Side-chain replacements in a minibinder against BfpH

Target, BfpH from Enterobacterales: MFSLSLITGVAACVLNASSVNNIEPALLLSVMTVEGGKPGSISINKNGSHDLGIMQINTHAWLKLISKSFFNGDERSAYAKLKDDACFNISVGAWILRRSIIFEGGNLWEGVGRYHSATPEYKYRYIDKVKNVYGQITYSQSIHQRNM

Starting binder: NVERASATADRAVTHVWLVIVLSKLWNPDFSRDTFRDLARLGRKLARVLQRWRRVRRRLDRGGDPRRAAREFREVLRSAQDILDEIEEVYDRAA

The two are predicted to dock like this:
């Protein structure tokens, strides 16, 4: 069971990462929902790489870059921070999502798909999942704000 | 500046909404009644935060400072009461 204090802090991190990377909070939350990660999560991929934490950051794709950029090359520390630090994980994930959108020429949904995979079958299945969640989340947001 | 005051209130309302959604994602074992109470309290808090914006806007347009001070204190008290209720709901769900 996750505490109100932790959830309140993570919500602030979502807002901050969204603002810094120019991503709608509802979209970032939708990707987080489909990834299904939590602080400390590890998912092991068929190729032996790991997907870490809330946004399921892939070690094969990102660990060396993150370790060099923030940990002076220390991959063990980078791995632990990506796995366990909610705000760091969300910040990195939001940056990757923005990078993926830019790589796809600014096409939002193509970028969302690339966040997960460049392989068309996996990419488009992922886009469908995120679109479905996004519809539910934006409906929730509209109800929350409508009675104001 | 009205735009900045409005953006601050909008951020706070969005923050409350994110807390509600994350509670559903990360505490799925909370009862339906718990989620209903959290949603109700979240909307109530959002309304109180929007009142803050309206009071600030009136003050910025030449409104009475004594009335604004009373209203800000009422808004803060109401927000704290709602936050205490949210915490109580969480404590009961634990």
């Amino acid at each position: 069971m996750f505490s109100l204090s932790l959830i309140t802090g993570v919500a602030a991190c979502v807002l901050n990462a969204s603002s810094v990377n120019n991503i709608e909070p509802a979209l970032l939350l939708s990707v987080m929902t489909v990834e299904g990660g939590k602080p400390g999560s590890i998912s092991i991929n068929k190729n032996g790489s790991h997907d870490l934490g809330i946004m399921q950051i892939n070690t094969h794709a990102w660990l060396k870059l993150i370790s060099k950029s923030f940990f002076n090359g220390d991959e063990r520390s980078a791995y632990a921070k990506l796995k366990d630090d909610a705000c760091f994980n969300i910040s990195v994930g939001a940056w990757i999502l923005r990078r993926s959108i830019i790589f796809e020429g600014g096409n939002l949904w193509e970028g969302v798909g690339r966040y997960h995979s460049a392989t068309p079958e996996y990419k488009y299945r992922y886009i469908d999942k995120v679109k479905n969640v996004y519809g539910q989340i934006t409906y929730s947001q509209s109800i929350h704000q409508r009675n104001m | 500046n009205v735009e900045r005051a409005s953006a601050t209130a909008d951020r706070a309302v969005t923050h409350v909404w994110l807390v509600i959604v994350l509670s559903k994602l990360w505490n799925p074992d909370f009862s339906r009644d718990t989620f209903r109470d959290l949603a109700r309290l979240g909307r109530k808090l959002a309304r109180v935060l929007q009142r803050w914006r309206r009071v600030r806007r009136r003050l910025d347009r030449g409104g009475d400072p004594r009335r604004a001070a009373r209203e800000f204190r009422e808004v803060l008290r109401s927000a704290q009461d709602i936050l205490d209720e949210i915490e109580e709901v969480y404590d009961r769900a634990a």

All structures and outcomes here are computed predictions, not laboratory measurements.

1. What does W26L+G42K do to the starting binder? Result: The pair is predicted to be beneficial and becomes the best design so far. In binder helix 1, Leu26 keeps the tryptophan's contacts with target Phe2 and Ile54 but trades Val10 and Pro39 for Ile7 and Lys38. In helix 2, Lys42 grazes target Ser140, whereas glycine grazed His144. Leucine may fit this largely nonpolar patch better, but neither replacement can be credited alone.

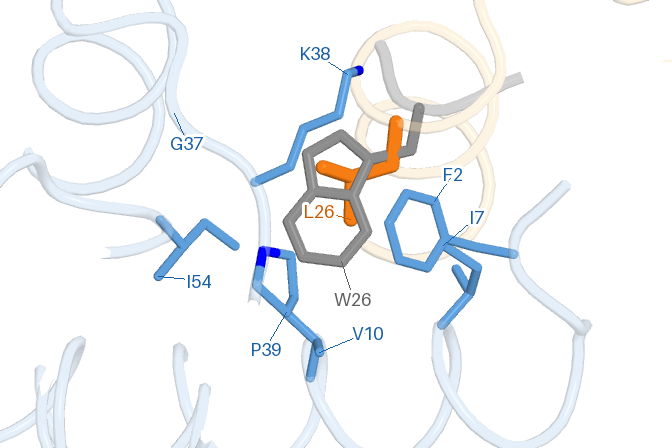
W26L beside target Phe2, Ile7, Lys38 and Ile54, with the old side chain gray, the new one orange and target residues blue. Here and below, any dashes link polar atoms that lie close in one sampled model; only those that persist from model to model count as bonds in the text.

2. How does W17T+L45T compare with that design? Result: It is predicted to be neutral and is not kept. Binder Trp17, in helix 1, lies against target Ala26, Leu29, Ile137 and Gln141, while threonine only just reaches Gln141. Position 45, in helix 2, has no lasting target contact either way. Binder Lys42 gains a hydrogen bond to the backbone of target Ile137, which may offset the loss.

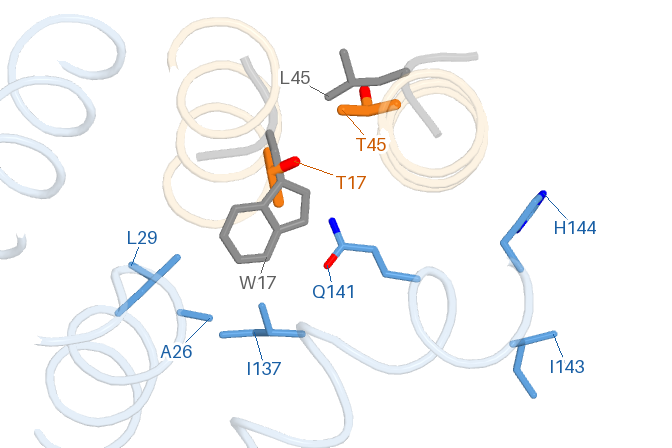
W17T+L45T, with target Ala26, Leu29, Ile137 and Gln141.

3. What about W17T alone? Result: It scores below the best design so far, so Trp17 stays. The small, polar threonine makes no stable target contact, and this time no new bond appears elsewhere. The broad indole ring probably helps by covering the nonpolar side chains of target Leu29 and Ile137.

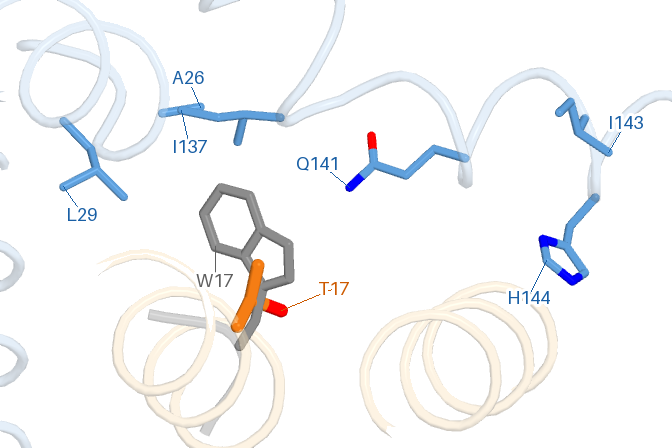
W17T, with target Ala26, Leu29, Ile137 and Gln141.

4. What happens with E87D+Y90D in binder helix 3? Result: The variant greatly underperforms in silico and is dropped. The shorter Asp87 loses the glutamate's contact with target Leu4. Asp90 still meets target Ser3 and Leu4, as tyrosine did, and adds a hydrogen bond to the Leu4 backbone, but the binder shifts on the target. Two short, charged side chains may be poor cover for a leucine.

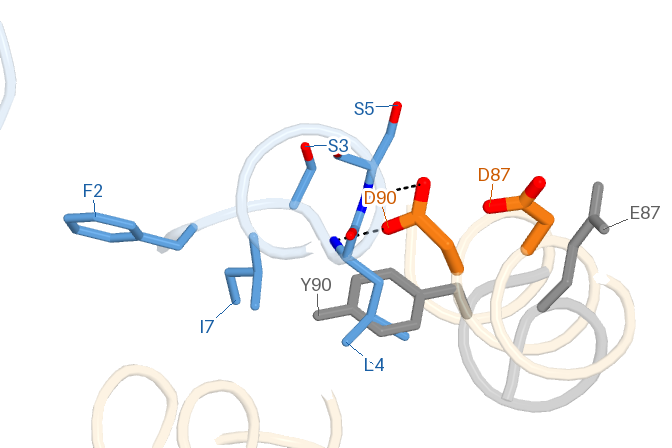
E87D+Y90D, with target Phe2, Ser3 and Leu4.

5. How does R11E+N27S fare? Result: By the model, this variant is far less likely to bind, and it is set aside. In the loop after binder helix 1, Asn27 rests against target Met1 and Phe2 and hydrogen-bonds to the Phe2 backbone. The shorter serine loses that bond and only skims both residues. Position 11, in helix 1, grazes target Leu15 before and after. The lost bond is a plausible cause, though the charge reversal could also matter.

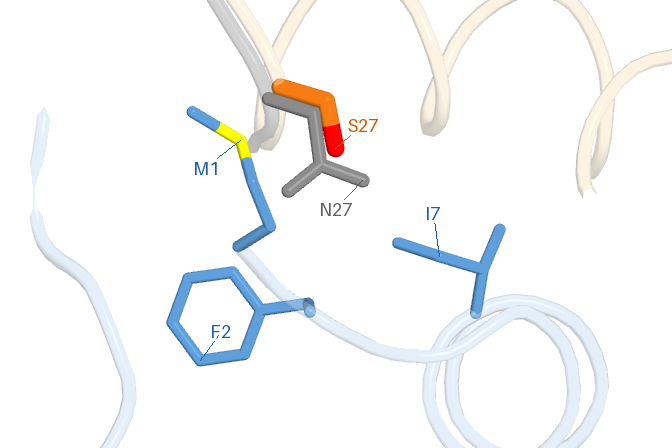
N27S, with target Met1, Phe2 and Ile7.

6. What is the effect of L26A? Result: It is predicted to be deleterious, and Leu26 is retained. Leucine reaches target Phe2, Ile7, Lys38 and Ile54, but alanine reaches only Phe2. A lone methyl group seems too small to fill this patch from the end of helix 1.

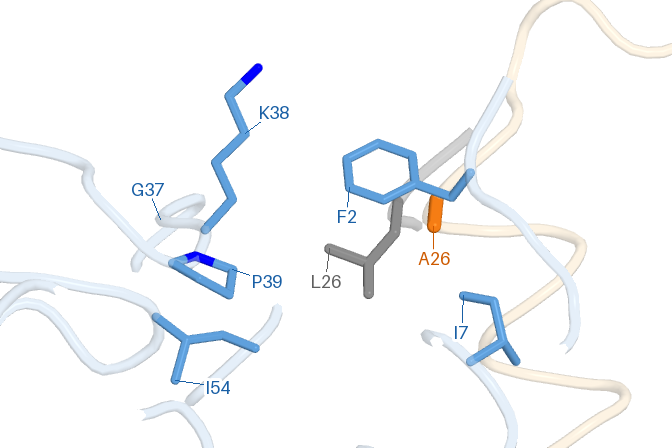
L26A, with target Phe2, Ile7, Lys38 and Ile54.

7. What does K42S do in binder helix 2? Result: It scores level with the best design so far, which keeps Lys42. Lysine lightly brushes target Ser140, and serine brushes Ser140 and Gln141. This peripheral position apparently needs neither a long side chain nor a positive charge.

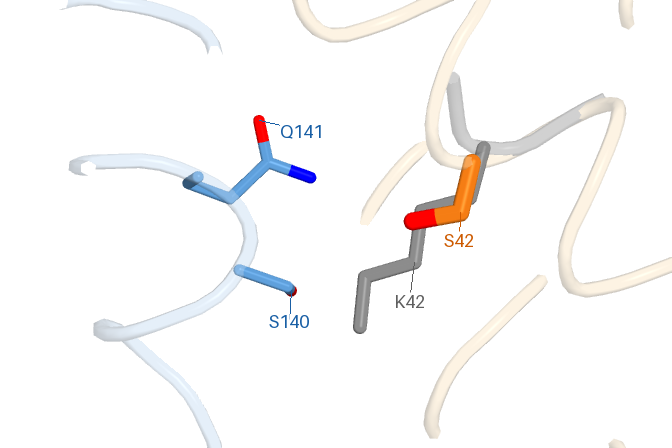
K42S, with target Ser140 and Gln141.

8. How does L22V+A46R turn out? Result: The pair is predicted to be neutral and is not carried forward. In binder helix 1, Leu22 contacts target Val10, Ala11 and Leu29, while the smaller valine contacts Ile7 and Val10. In helix 2, Arg46 reaches target Ile143, where alanine had no consistent partner. Both replacements may be tolerated, or their effects may cancel.

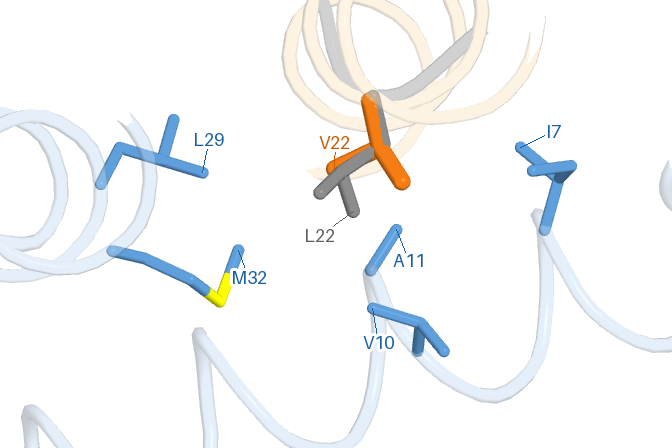
L22V, with target Ile7, Val10, Ala11 and Leu29.

9. What comes of L26F+K42L? Result: It scores far below the best design so far and is discarded. Binder Phe26 keeps the leucine's partners and adds target Val10 and Pro39, while Leu42 loses the light contact with target Ser140. Elsewhere, binder His15 loses its packing against target Thr8 and Ala12, though other contacts form. These mixed changes do not clearly explain so large a drop.

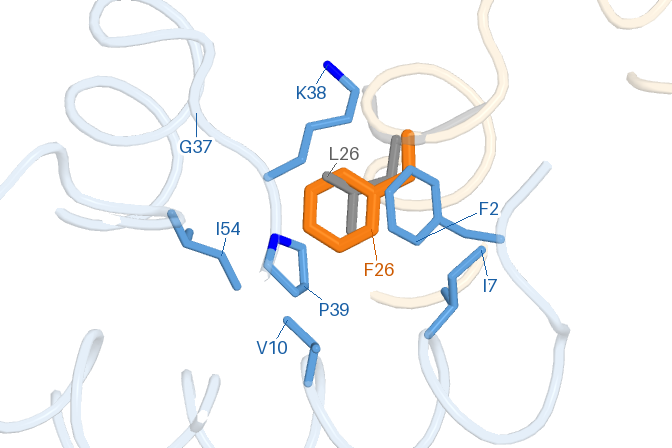
L26F, with target Phe2, Val10, Pro39 and Ile54.

10. What does S23A do in binder helix 1? Result: It is predicted to be strongly deleterious, so Ser23 stays. Serine and alanine both make only glancing contact with target Ile7, so the local contacts offer no explanation. Nearby, binder His15 loses packing against target Thr8 and Leu15, and binder Val19 loses target Ile7. The hydroxyl may influence how the helix sits.

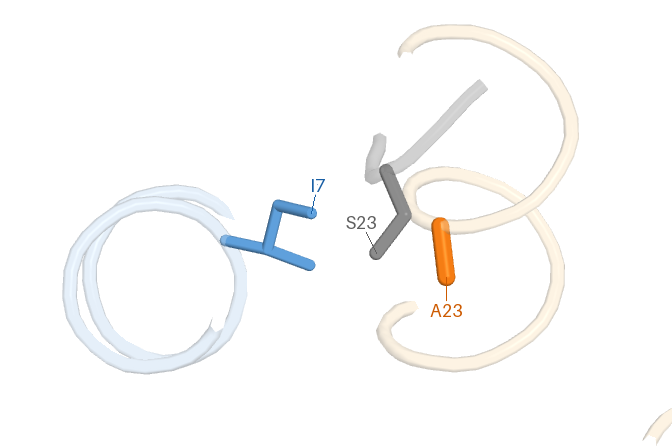
S23A, with target Ile7.

11. How does I86M fare in binder helix 3? Result: It performs about the same in silico, and Ile86 remains. Both side chains lean on target Leu4. Branched isoleucine and flexible methionine are nonpolar and similar in size, which may be all this contact requires.

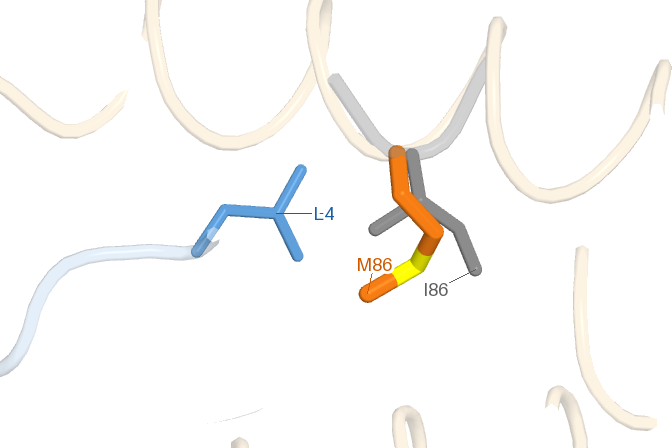
I86M, with target Leu4.

12. What is the effect of V21Y in binder helix 1? Result: The variant outperforms the best design so far in silico and takes its place. Valine contacts only target Leu29. Tyrosine keeps that contact, extends to target Ile137 and hydrogen-bonds to target Thr33, while binder Leu25 gains target Met32. The improvement probably comes from a ring that spans nonpolar surface and carries a hydroxyl to a polar partner.

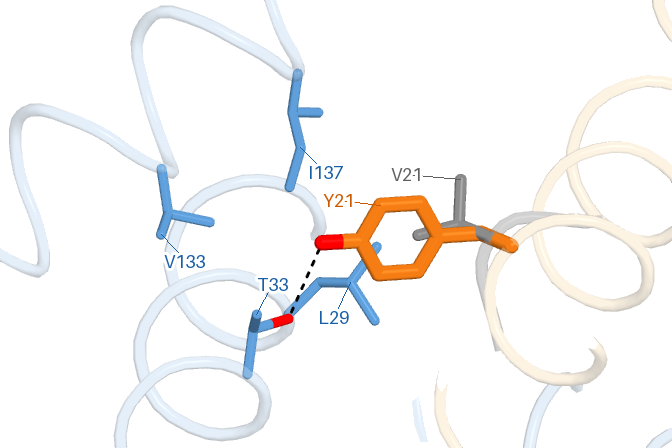
V21Y, with target Leu29, Thr33, Val133 and Ile137.

13. With Tyr21 in place, what does R53E do? Result: The model finds it about as likely to bind, and Arg53 is kept. Both side chains meet target Gln145 from binder helix 2, and glutamate adds a hydrogen bond to it. An uncharged glutamine can accommodate either charge, and the new bond may merely replace one with water.

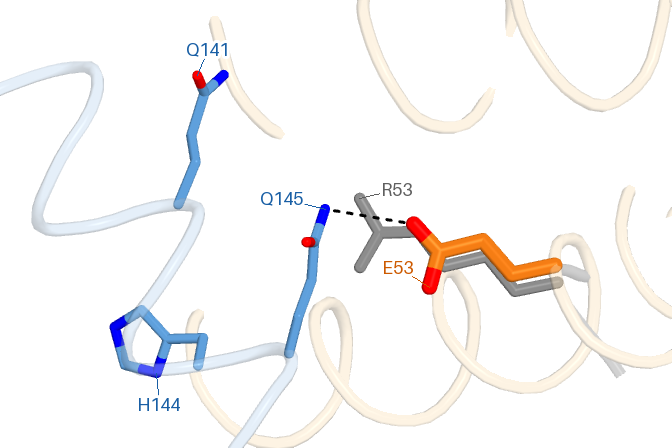
R53E, with target Gln141, His144 and Gln145.

14. How does L26F fare on its own? Result: It is predicted to be neutral, so Leu26 stays. Leucine now contacts target Ile7, Lys38 and Ile54. Phenylalanine adds Phe2, Val10 and Pro39, while binder Leu25 loses target Met32. Bulk beyond leucine seems to bring no net gain. The drop in variant 9 may therefore reflect K42L or the combination, although that variant also lacked Tyr21.

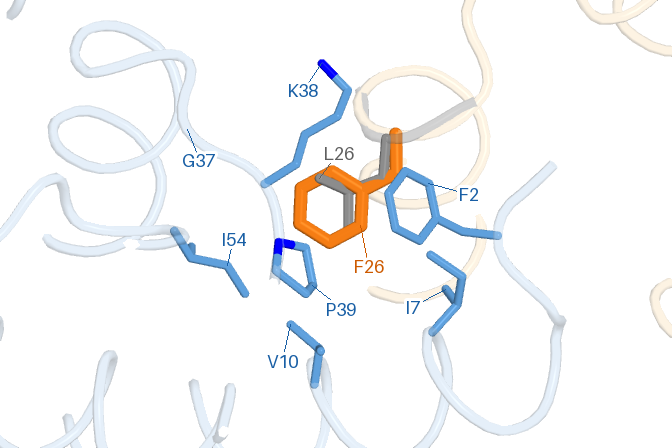
L26F, with target Phe2, Ile7, Val10, Lys38, Pro39 and Ile54.

15. What happens with N27Q+R53K? Result: It scores on a par with the best design so far and is not adopted. Binder Gln27 gives up target Met1 but preserves the hydrogen bond to the Phe2 backbone. Binder Lys53 leaves target Gln145 and only brushes Gln141. Together with variant 5, this suggests that an amide able to reach the target backbone matters, though neither variant isolates position 27.

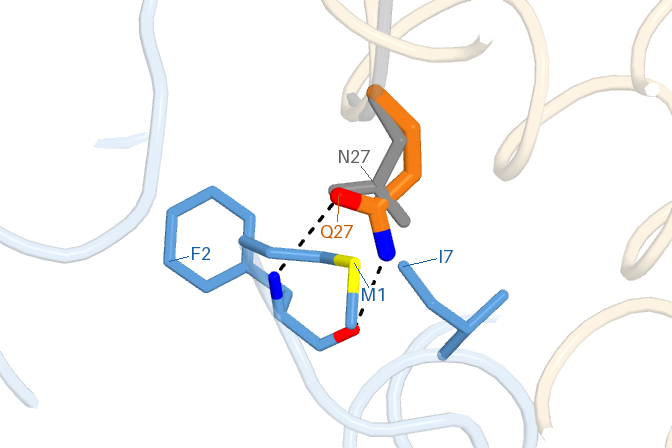
N27Q, with target Met1, Phe2 and Ile7.

The best design overall carries V21Y+W26L+G42K and scores far above the start, with a confidently predicted interface: NVERASATADRAVTHVWLVIYLSKLLNPDFSRDTFRDLARLKRKLARVLQRWRRVRRRLDRGGDPRRAAREFREVLRSAQDILDEIEEVYDRAA

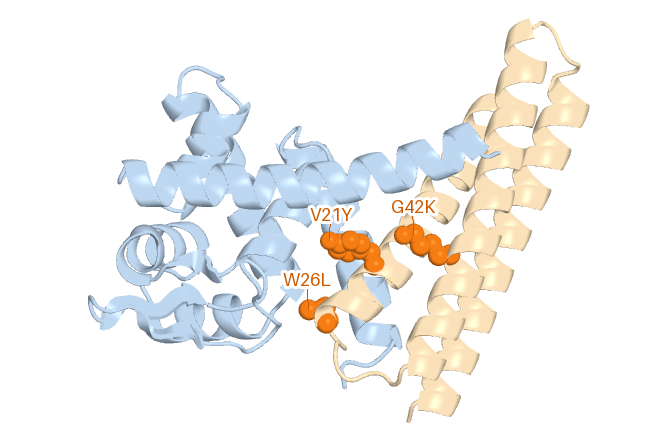
The final complex, with the target pale blue, the binder pale orange and the side chains of V21Y+W26L+G42K as orange spheres.

What does BfpH want from a binder? The predictions favor a largely nonpolar face on helix 1. Binder His15, Leu18, Val19 and Leu22 cover the target helix from Ile7 to Leu15, with His15 hydrogen-bonded to the Thr8 backbone. Large aromatics suit binder positions 17 and 21, over target Leu29 and Ile137, and tyrosine at 21 also bonds to target Thr33. Position 26 is best served by a sizeable hydrophobic residue such as leucine or phenylalanine.

Beyond that helix, the predictions appear to favor an amide at binder position 27 for the target Phe2 backbone, and cover for target Leu4 from binder Glu87, Tyr90 and isoleucine or methionine at 86. Binder positions 42 and 53 tolerate the polar alternatives tried. The predictions argue against W17T alone, L26A and especially S23A, and strongly against E87D+Y90D, R11E+N27S and L26F+K42L.